Engineer: What is the target?

Analyst: It is UPF0212 protein FQU85_11945 from Halobacteria, possibly just one domain of it.

Engineer: And the site?

Analyst: It is a patch of strands, with neighboring loops and the edge of a helix. All structures and effects on binding here are computed estimates, untested by experiment.

Engineer: The target sequence is MDRRVVLEAAVPVYDVDTADEAVRIAIAKTGDSLNPDLNYVDIGPATRECPNCGEPENAAFVAADEGLVALELELTVYNVERDEHAARIARSELGRHLADVPLAVLDVADA

The starting binder, a nanobody, is QVQLQESGGGLVQPGGSLRLSCAASGTDFNFYAMGWYRQAPGKERELVASIFVSVATLYAESVEGRFTISRDNVKNTLYLQMNSLKPEDTAMYYCRDFESDSWGQGTQVTVSS

Folding the sequences together gives this model.
Amino acid sequence: MDRRVVLEAAVPVYDVDTADEAVRIAIAKTGDSLNPDLNYVDIGPATRECPNCGEPENAAFVAADEGLVALELELTVYNVERDEHAARIARSELGRHLADVPLAVLDVADA
Amino acid sequence: QVQLQESGGGLVQPGGSLRLSCAASGTDFNFYAMGWYRQAPGKERELVASIFVSVATLYAESVEGRFTISRDNVKNTLYLQMNSLKPEDTAMYYCRDFESDSWGQGTQVTVSS
């Protein structure tokens, strides 16, 4: 059975001035690390609710010249029997290419 | 403004365990995103564990399955439980609150071979 797995990644970036710049660089850096072996992974910014207004905003923090960006990564794992197997495979494959990037599996669903 | 104080570092043998604490204080206690960094001599600082936007706990590949980040919202304290320690885990460990751009002073972890 094929499973869609969504992960969150905490991607550090350097030499950035703004959150928007940090997000763009984090996506590019992540894409470069996953290509070509994992070029089918969908990469996008994670969002959070603004605590003051409840509106969605990109989850990126910039302090001095260093930033931290939350990204969502989505991929399909093929021919797995259980959700936990799909999660482990996805976590391991992404972790191998993103060794210095903290990861967590957020969701597993039928593909 | 948030002030962070790490504790719990020390000397431990390979395979051993340590629990780091990071006590947070100040006038603003909104901790939406926090993490643990480490820096070994001659190496760049790396983020090894975080509690982030989705309230998920995230881990770098090198520590996954061995380290556990957790938080006590009553005590305003962030923890890092480190099990199965290896010599390569030797480093100065820092906690960080991302919203306030606050860092602790660091606590040394040494895993002797």
């Amino acid at each position: 059975m094929d499973r869609r797995v969504v992960l969150e990644a905490a991607v550090p970036v350097y030499d950035v001035d703004t959150a928007d710049e940090a997000v763009r660089i984090a996506i590019a850096k992540t894409g470069d690390s996953l290509n070509p072996d994992l070029n089918y992974v969908d990469i996008g910014p994670a969002t959070r609710e603004c605590p003051n207004c409840g509106e969605p905003e990109n989850a990126a923090f910039v302090a001095a010249d260093e930033g931290l960006v939350a990204l969502e990564l989505e991929l399909t794992v093929y021919n797995v029997e259980r959700d936990e197997h799909a999660a482990r495979i996805a976590r391991s494959e992404l972790g191998r290419h993103l060794a210095d990037v903290p990861l967590a599996v957020l969701d597993v669903a039928d593909a | 403004q948030v002030q962070l104080q790490e504790s719990g570092g020390g000397l431990v043998q390979p395979g051993g365990s340590l629990r780091l604490s990071c006590a947070a204080s100040g006038t603003d206690f909104n901790f939406y995103a926090m993490g643990w960094y480490r820096q070994a001599p001659g190496k760049e600082r790396e983020l090894v564990a975080s509690i982030f936007v989705s309230v998920a706990t995230l881990y770098a590949e090198s520590v996954e399955g061995r380290f556990t980040i957790s938080r006590d919202n009553v005590k305003n304290t962030l923890y890092l439980q480190m099990n199965s320690l290896k010599p390569e885990d030797t480093a100065m460990y820092y906690c960080r609150d991302f919203e306030s751009d606050s860092w602790g002073q660091g606590t040394q972890v040494t895993v002797s071979s």

Numbering runs sequentially along each chain, without an antibody scheme, and every edit is to the binder. What about lysine in place of Phe52 and glutamine in place of Tyr59, both in CDR2?

Analyst: Phe52 packs against target Phe61, Leu68 and Ala70, while Tyr59 makes backbone hydrogen bonds with target Arg91 and Leu103. Predicted binding is much weaker, and no reliable pose emerges. A charge may suit that hydrophobic patch poorly, though either edit could be responsible.

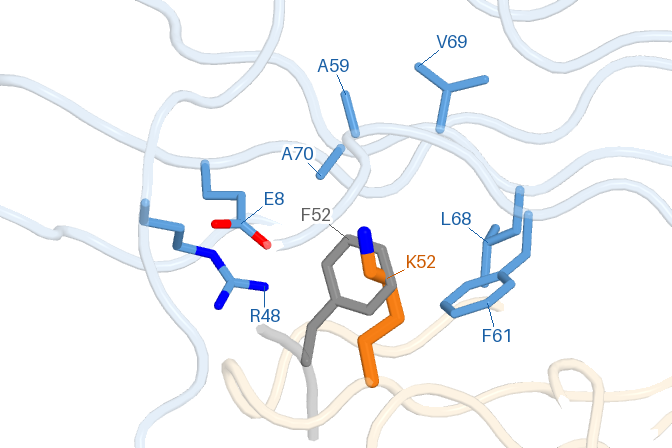
Lysine in place of Phe52 near target Phe61, Leu68 and Ala70, with the old side chain gray, the new orange and target residues blue. In every panel, a dashed line is a polar contact in that particular model; the description keeps to bonds found in a majority of the models.

Engineer: And tyrosine in place of both Phe52 and Thr57?

Analyst: Phe52 covers that patch, and CDR2's Thr57 grazes target Leu103 and Ala104. Predicted affinity falls. The mutant has no dependable pose, so a buried hydroxyl at 52 or crowding at 57 is only a guess.

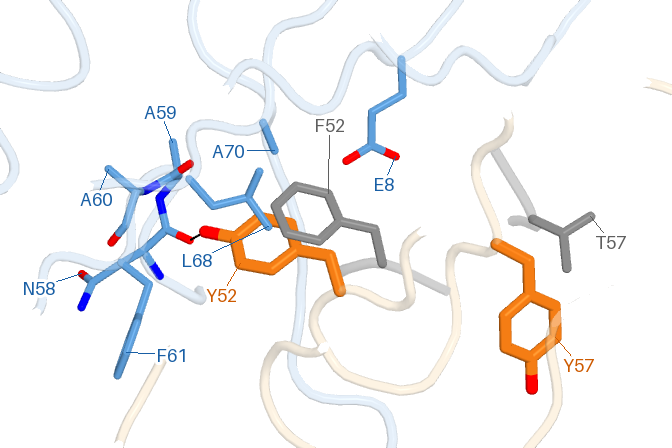
Tyrosine in place of Phe52 and Thr57, with target Phe61, Leu68 and Ala70.

Engineer: What of histidine in place of Phe52 with arginine in place of Leu58?

Analyst: Beside Phe52's patch, CDR2's Leu58 rests on target Glu8, Ala9, Pro102, Leu103 and Ala104. The modelled interaction gets far weaker, and its geometry is uncertain. Both edits bring polar groups to largely nonpolar contacts, a plausible cost.

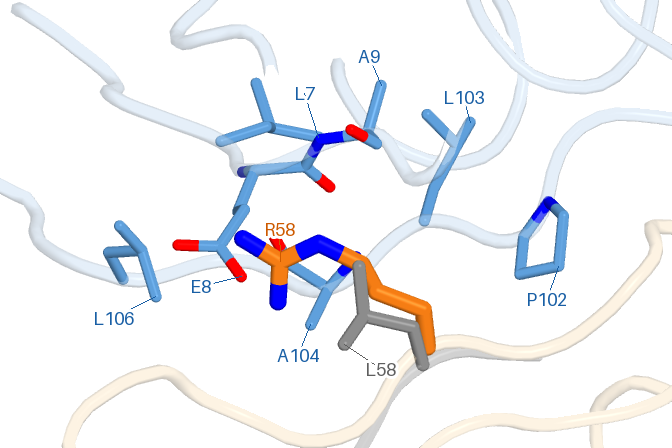
Arginine in place of Leu58, overlaid on the parent's pose, near target Glu8, Pro102 and Leu103.

Engineer: How about leucine in place of Ala33 and glycine in place of Ser54?

Analyst: Ala33, in CDR1, touches target Phe61, and Ser54, in CDR2, brushes target Glu8. This mutant is less likely to bind, by the model, and lacks a convincing pose. Leucine may be too bulky, or glycine may loosen the loop.

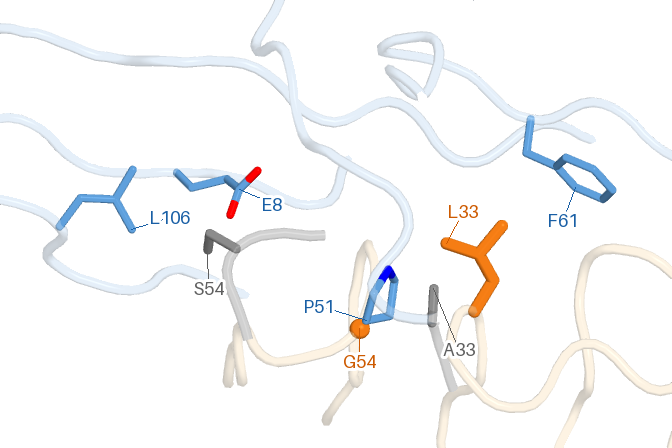
Leucine in place of Ala33 and glycine in place of Ser54, with target Phe61 and Glu8.

Engineer: Suppose we have phenylalanine in place of Tyr32 and glycine in place of Tyr59?

Analyst: CDR1's Tyr32 leans on target Pro51, and Tyr59 supplies those backbone bonds. Predicted binding is weaker, with no settled pose. Glycine could make the bonded backbone too flexible, but the edits cannot be separated.

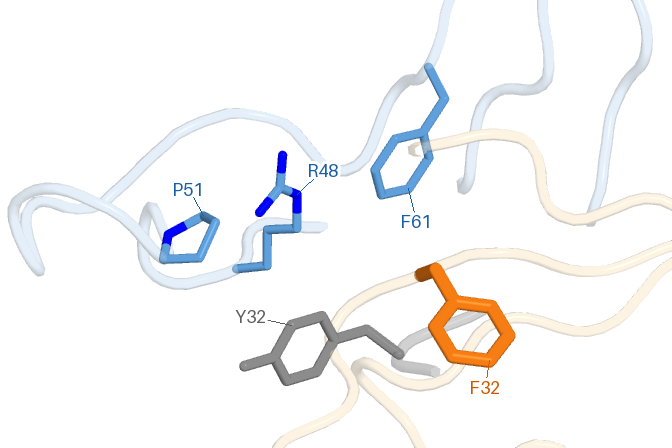
Phenylalanine in place of Tyr32, with target Arg48, Pro51 and Phe61.

Engineer: What about leucine in place of both Ala56 and Arg96?

Analyst: Ala56, in CDR2, just reaches target Ala104 and Leu106. Arg96, in CDR3, forms a salt bridge with target Glu66. Predicted affinity falls sharply, and the placement is unreliable. Leucine cannot pair with glutamate, which may explain part of it.

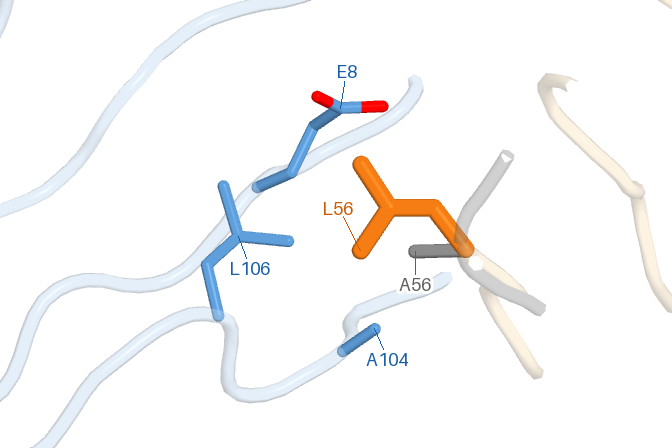
Leucine in place of Ala56, overlaid on the parent's pose, near target Ala104 and Leu106.

Engineer: And proline in place of Ala33 with valine in place of Asp101?

Analyst: Ala33 meets target Phe61, and CDR3's Asp101 lies against target Ala63. Predicted binding is stronger, so this mutant becomes the parent. Pro33 contacts target Phe61 and Leu68, while Val101 meets target Ala64. A compact ring may fit where leucine might not, and valine removes a charge near acidic residues. Either could help.

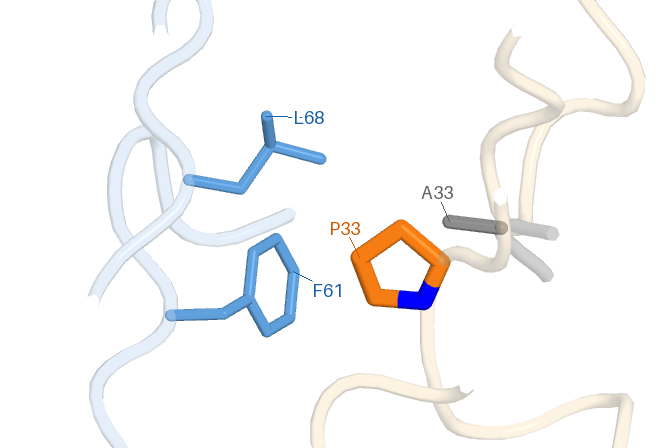
Proline in place of Ala33, with target Phe61 and Leu68.

Engineer: What of asparagine in place of Tyr32 and leucine in place of Arg96?

Analyst: In this parent, Tyr32 only skims target Phe61, and Arg96 still pairs with target Glu66. The modelled interaction gets much weaker. Neither new residue holds a lasting contact, although binder Glu64 gains a salt bridge to target Arg91. Losing the Glu66 pairing is the likelier cause, since Tyr32 touched so little.

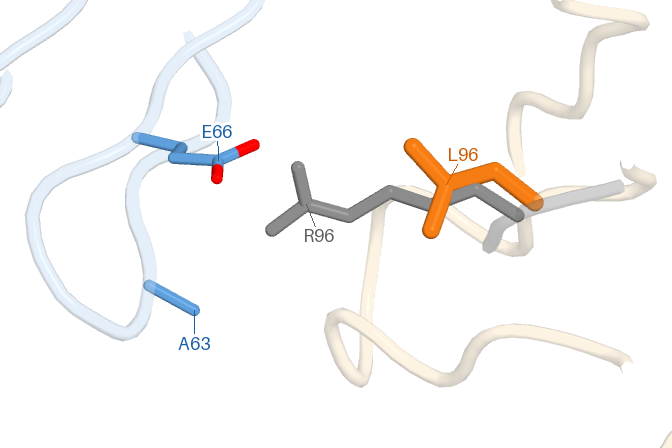
Leucine in place of Arg96, with target Ala63 and Glu66.

Engineer: How about isoleucine in place of Thr57 and lysine in place of Arg96?

Analyst: Thr57 grazes target Ala104, and Arg96 bridges to target Glu66. Predicted affinity is about unchanged, and the parent stays. Ile57 remains peripheral, while Lys96 makes only light contact with that glutamate. A positive charge nearby may suffice without a close salt bridge.

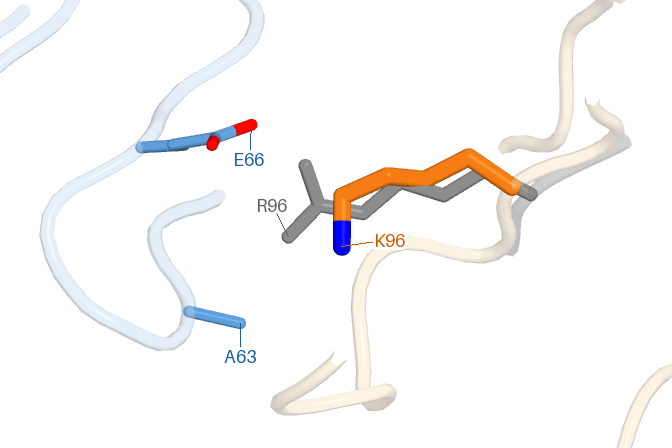
Lysine in place of Arg96, with target Ala63 and Glu66.

Engineer: What does leucine in place of Val53 do?

Analyst: This CDR2 valine has no consistent target contact in the parent. Predicted affinity rises, and the edit is carried forward. Leu53 just reaches target Glu57, and the binder's framework residues Glu46 and Ala60 now touch target Asp100. The longer side chain may adjust how the nanobody sits, since its own slight contact explains little.

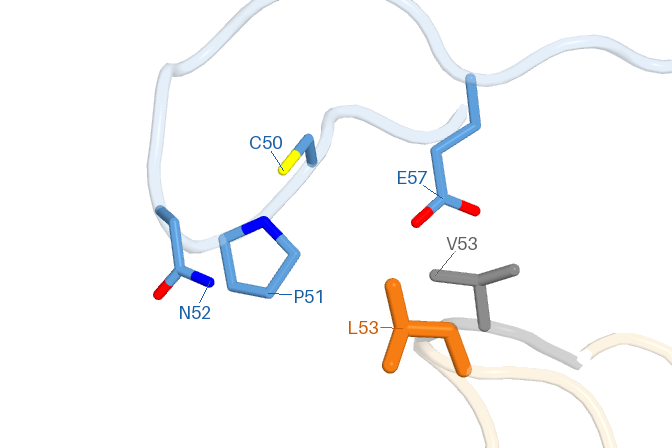
Leucine in place of Val53, with target Pro51, Asn52 and Glu57.

Engineer: And glycine in place of Pro33 with serine in place of Leu53?

Analyst: Pro33 packs against target Phe61, and Leu53 brushes target Glu57. By the model, the mutant is less likely to bind. Gly33 hardly reaches Phe61, which binder Phe52 now contacts, and Ser53 skims target Glu8 and Arg48. Both edits remove nonpolar surface, probably loosening the fit.

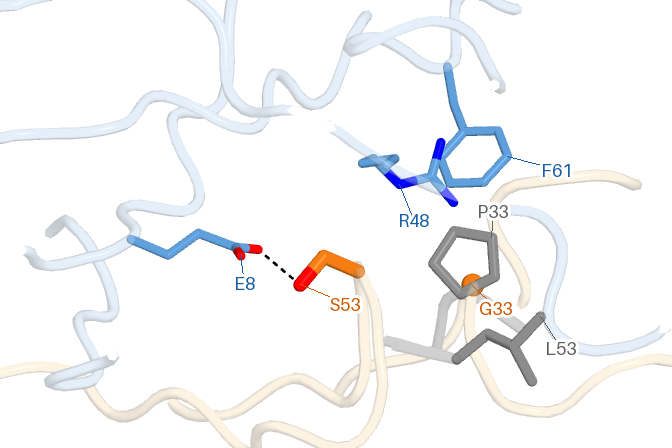
Glycine in place of Pro33 and serine in place of Leu53, with the parent overlaid on the mutant's pose, near target Glu8, Arg48 and Phe61.

Engineer: What about tryptophan in place of Leu58 and aspartate in place of Arg96?

Analyst: Leu58 nestles among target Glu8 to Ala10 and Pro102 to Ala104. Arg96 pairs with target Glu66 and hydrogen-bonds to the backbone of target Ala63. Predicted binding is far weaker, without a trustworthy pose. Tryptophan may be too large, and aspartate would likely repel the glutamate.

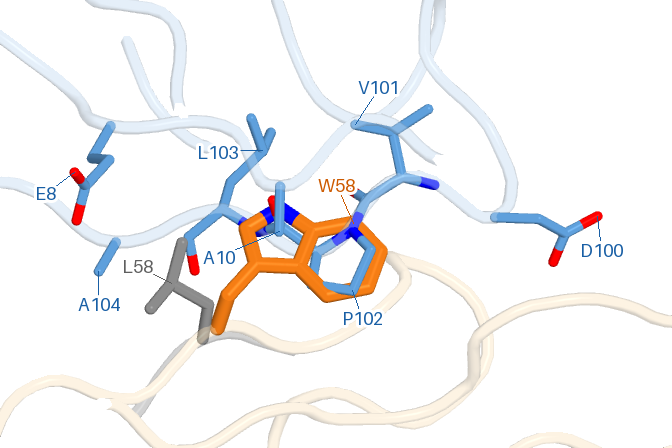
Tryptophan in place of Leu58, overlaid on the parent's pose, near target Glu8, Ala10 and Pro102.

Engineer: And phenylalanine in place of Leu58, alone?

Analyst: Leu58 occupies that same niche between two target segments. Predicted affinity falls steeply, and no clear pose remains. Phenylalanine is hydrophobic too, so shape seems to matter. A snug space would also fit the arginine and tryptophan results.

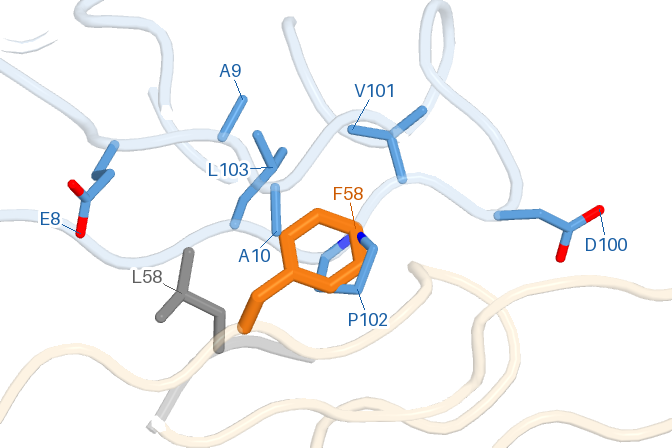
Phenylalanine in place of Leu58, overlaid on the parent's pose, near target Ala9, Ala10 and Pro102.

Engineer: How does proline in place of Ser50 fare?

Analyst: Ser50, in CDR2, sits against target Pro102. The modelled interaction gets weaker. Pro50 keeps that contact and adds target Ala10. Binder Phe52 and Leu53 gain packing with target Phe61 and Glu57 respectively, while binder Glu46 leaves target Asp100. These contacts don't explain the decline, but proline might strain the binder's strand.

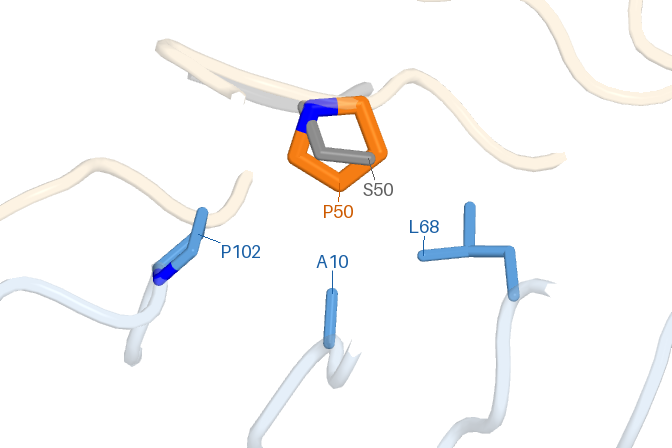
Proline in place of Ser50, with target Ala10, Leu68 and Pro102.

Engineer: What of asparagine in place of Tyr32 with methionine in place of Phe52?

Analyst: Tyr32 now grazes target Glu57, and Phe52 packs against target Ala10, Leu68 and Ala70. This mutant is more likely to bind, by the model, and becomes the parent. Asn32 makes no stable contact, and Met52 keeps Leu68 and Ala70. Binder Leu53 settles onto target Glu57 and Phe61, binder Glu99 also meets that phenylalanine, and binder Ala60 leaves target Asp100.

Methionine is flexible and nonpolar, so it may suit the patch better than lysine, histidine or tyrosine, though neither edit is isolated. Asn32's presence here also points toward Leu96 as the cause of their earlier joint decline.

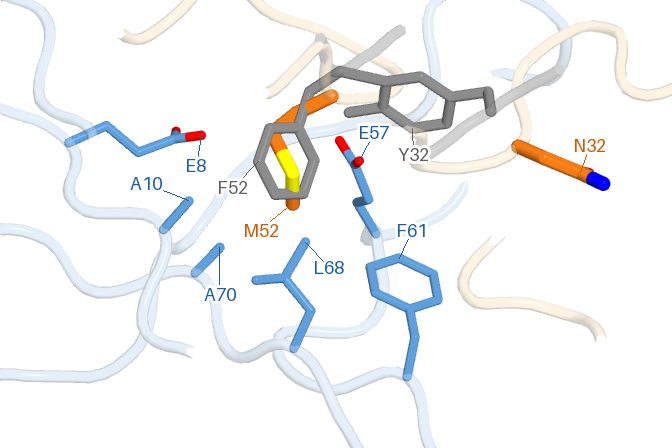
Methionine in place of Phe52 and asparagine in place of Tyr32, with target Glu57, Phe61, Leu68 and Ala70.

Engineer: And lysine in place of Tyr59?

Analyst: Tyr59 still makes its backbone hydrogen bonds with target Arg91 and Leu103. Predicted binding is much weaker, and the pose is unresolved. Backbone bonds alone don't explain this, since lysine could make them too. The ring may brace this stretch, consistent with the glutamine and glycine mutants.

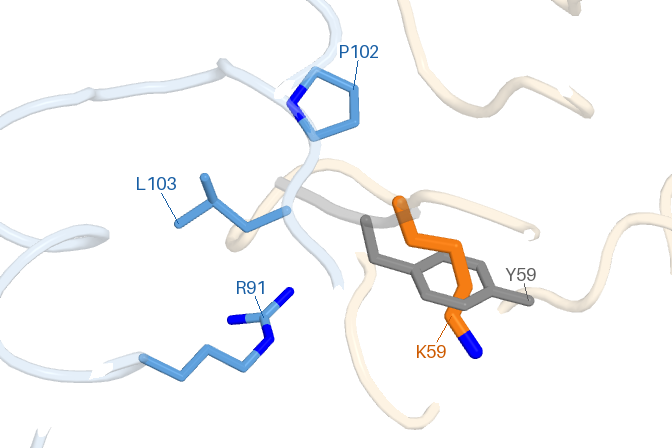
Lysine in place of Tyr59, with target Arg91, Pro102 and Leu103.

Engineer: Which design is best overall?

Analyst: The one carrying Asn32, Pro33, Met52, Leu53 and Val101. Its predicted binding is far stronger than the starting design's, though confidence in the interface is only moderate. Its sequence is QVQLQESGGGLVQPGGSLRLSCAASGTDFNFNPMGWYRQAPGKERELVASIMLSVATLYAESVEGRFTISRDNVKNTLYLQMNSLKPEDTAMYYCRDFESVSWGQGTQVTVSS

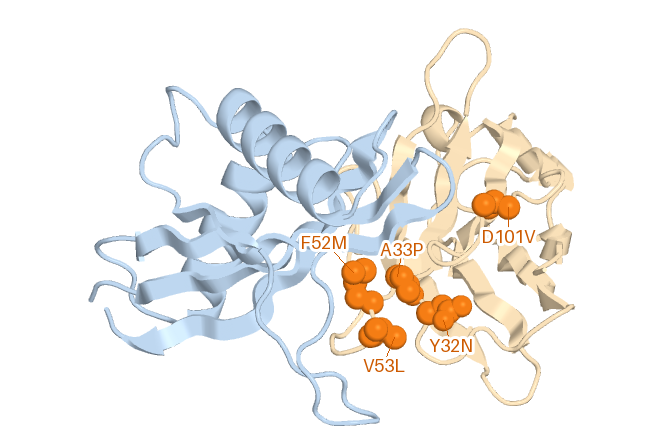
The final complex, with the target pale blue, the binder pale orange and changed side chains as orange spheres.

Engineer: So what does this target want from a binder?

Analyst: The predictions favor well-fitted nonpolar packing with a few polar anchors. The clearest preferences, from single edits, are for keeping binder Leu58 beside target Pro102 to Ala104, keeping binder Tyr59 by target Leu103 and Arg91, and choosing leucine over valine at 53.

Paired edits suggest proline at binder position 33 and methionine or phenylalanine at 52, covering target Phe61, Leu68 and Ala70. They also suggest a positive charge at 96 facing target Glu66, and perhaps valine at 101. Binder Arg45 and Glu61, never edited, form modelled salt bridges with target Glu66 and Arg91 respectively.

The predictions disfavor larger side chains at binder position 58, replacing Tyr59, and proline at 50. Less certainly, they disfavor polar groups at 52, glycine or leucine at 33, and a neutral or acidic residue at 96.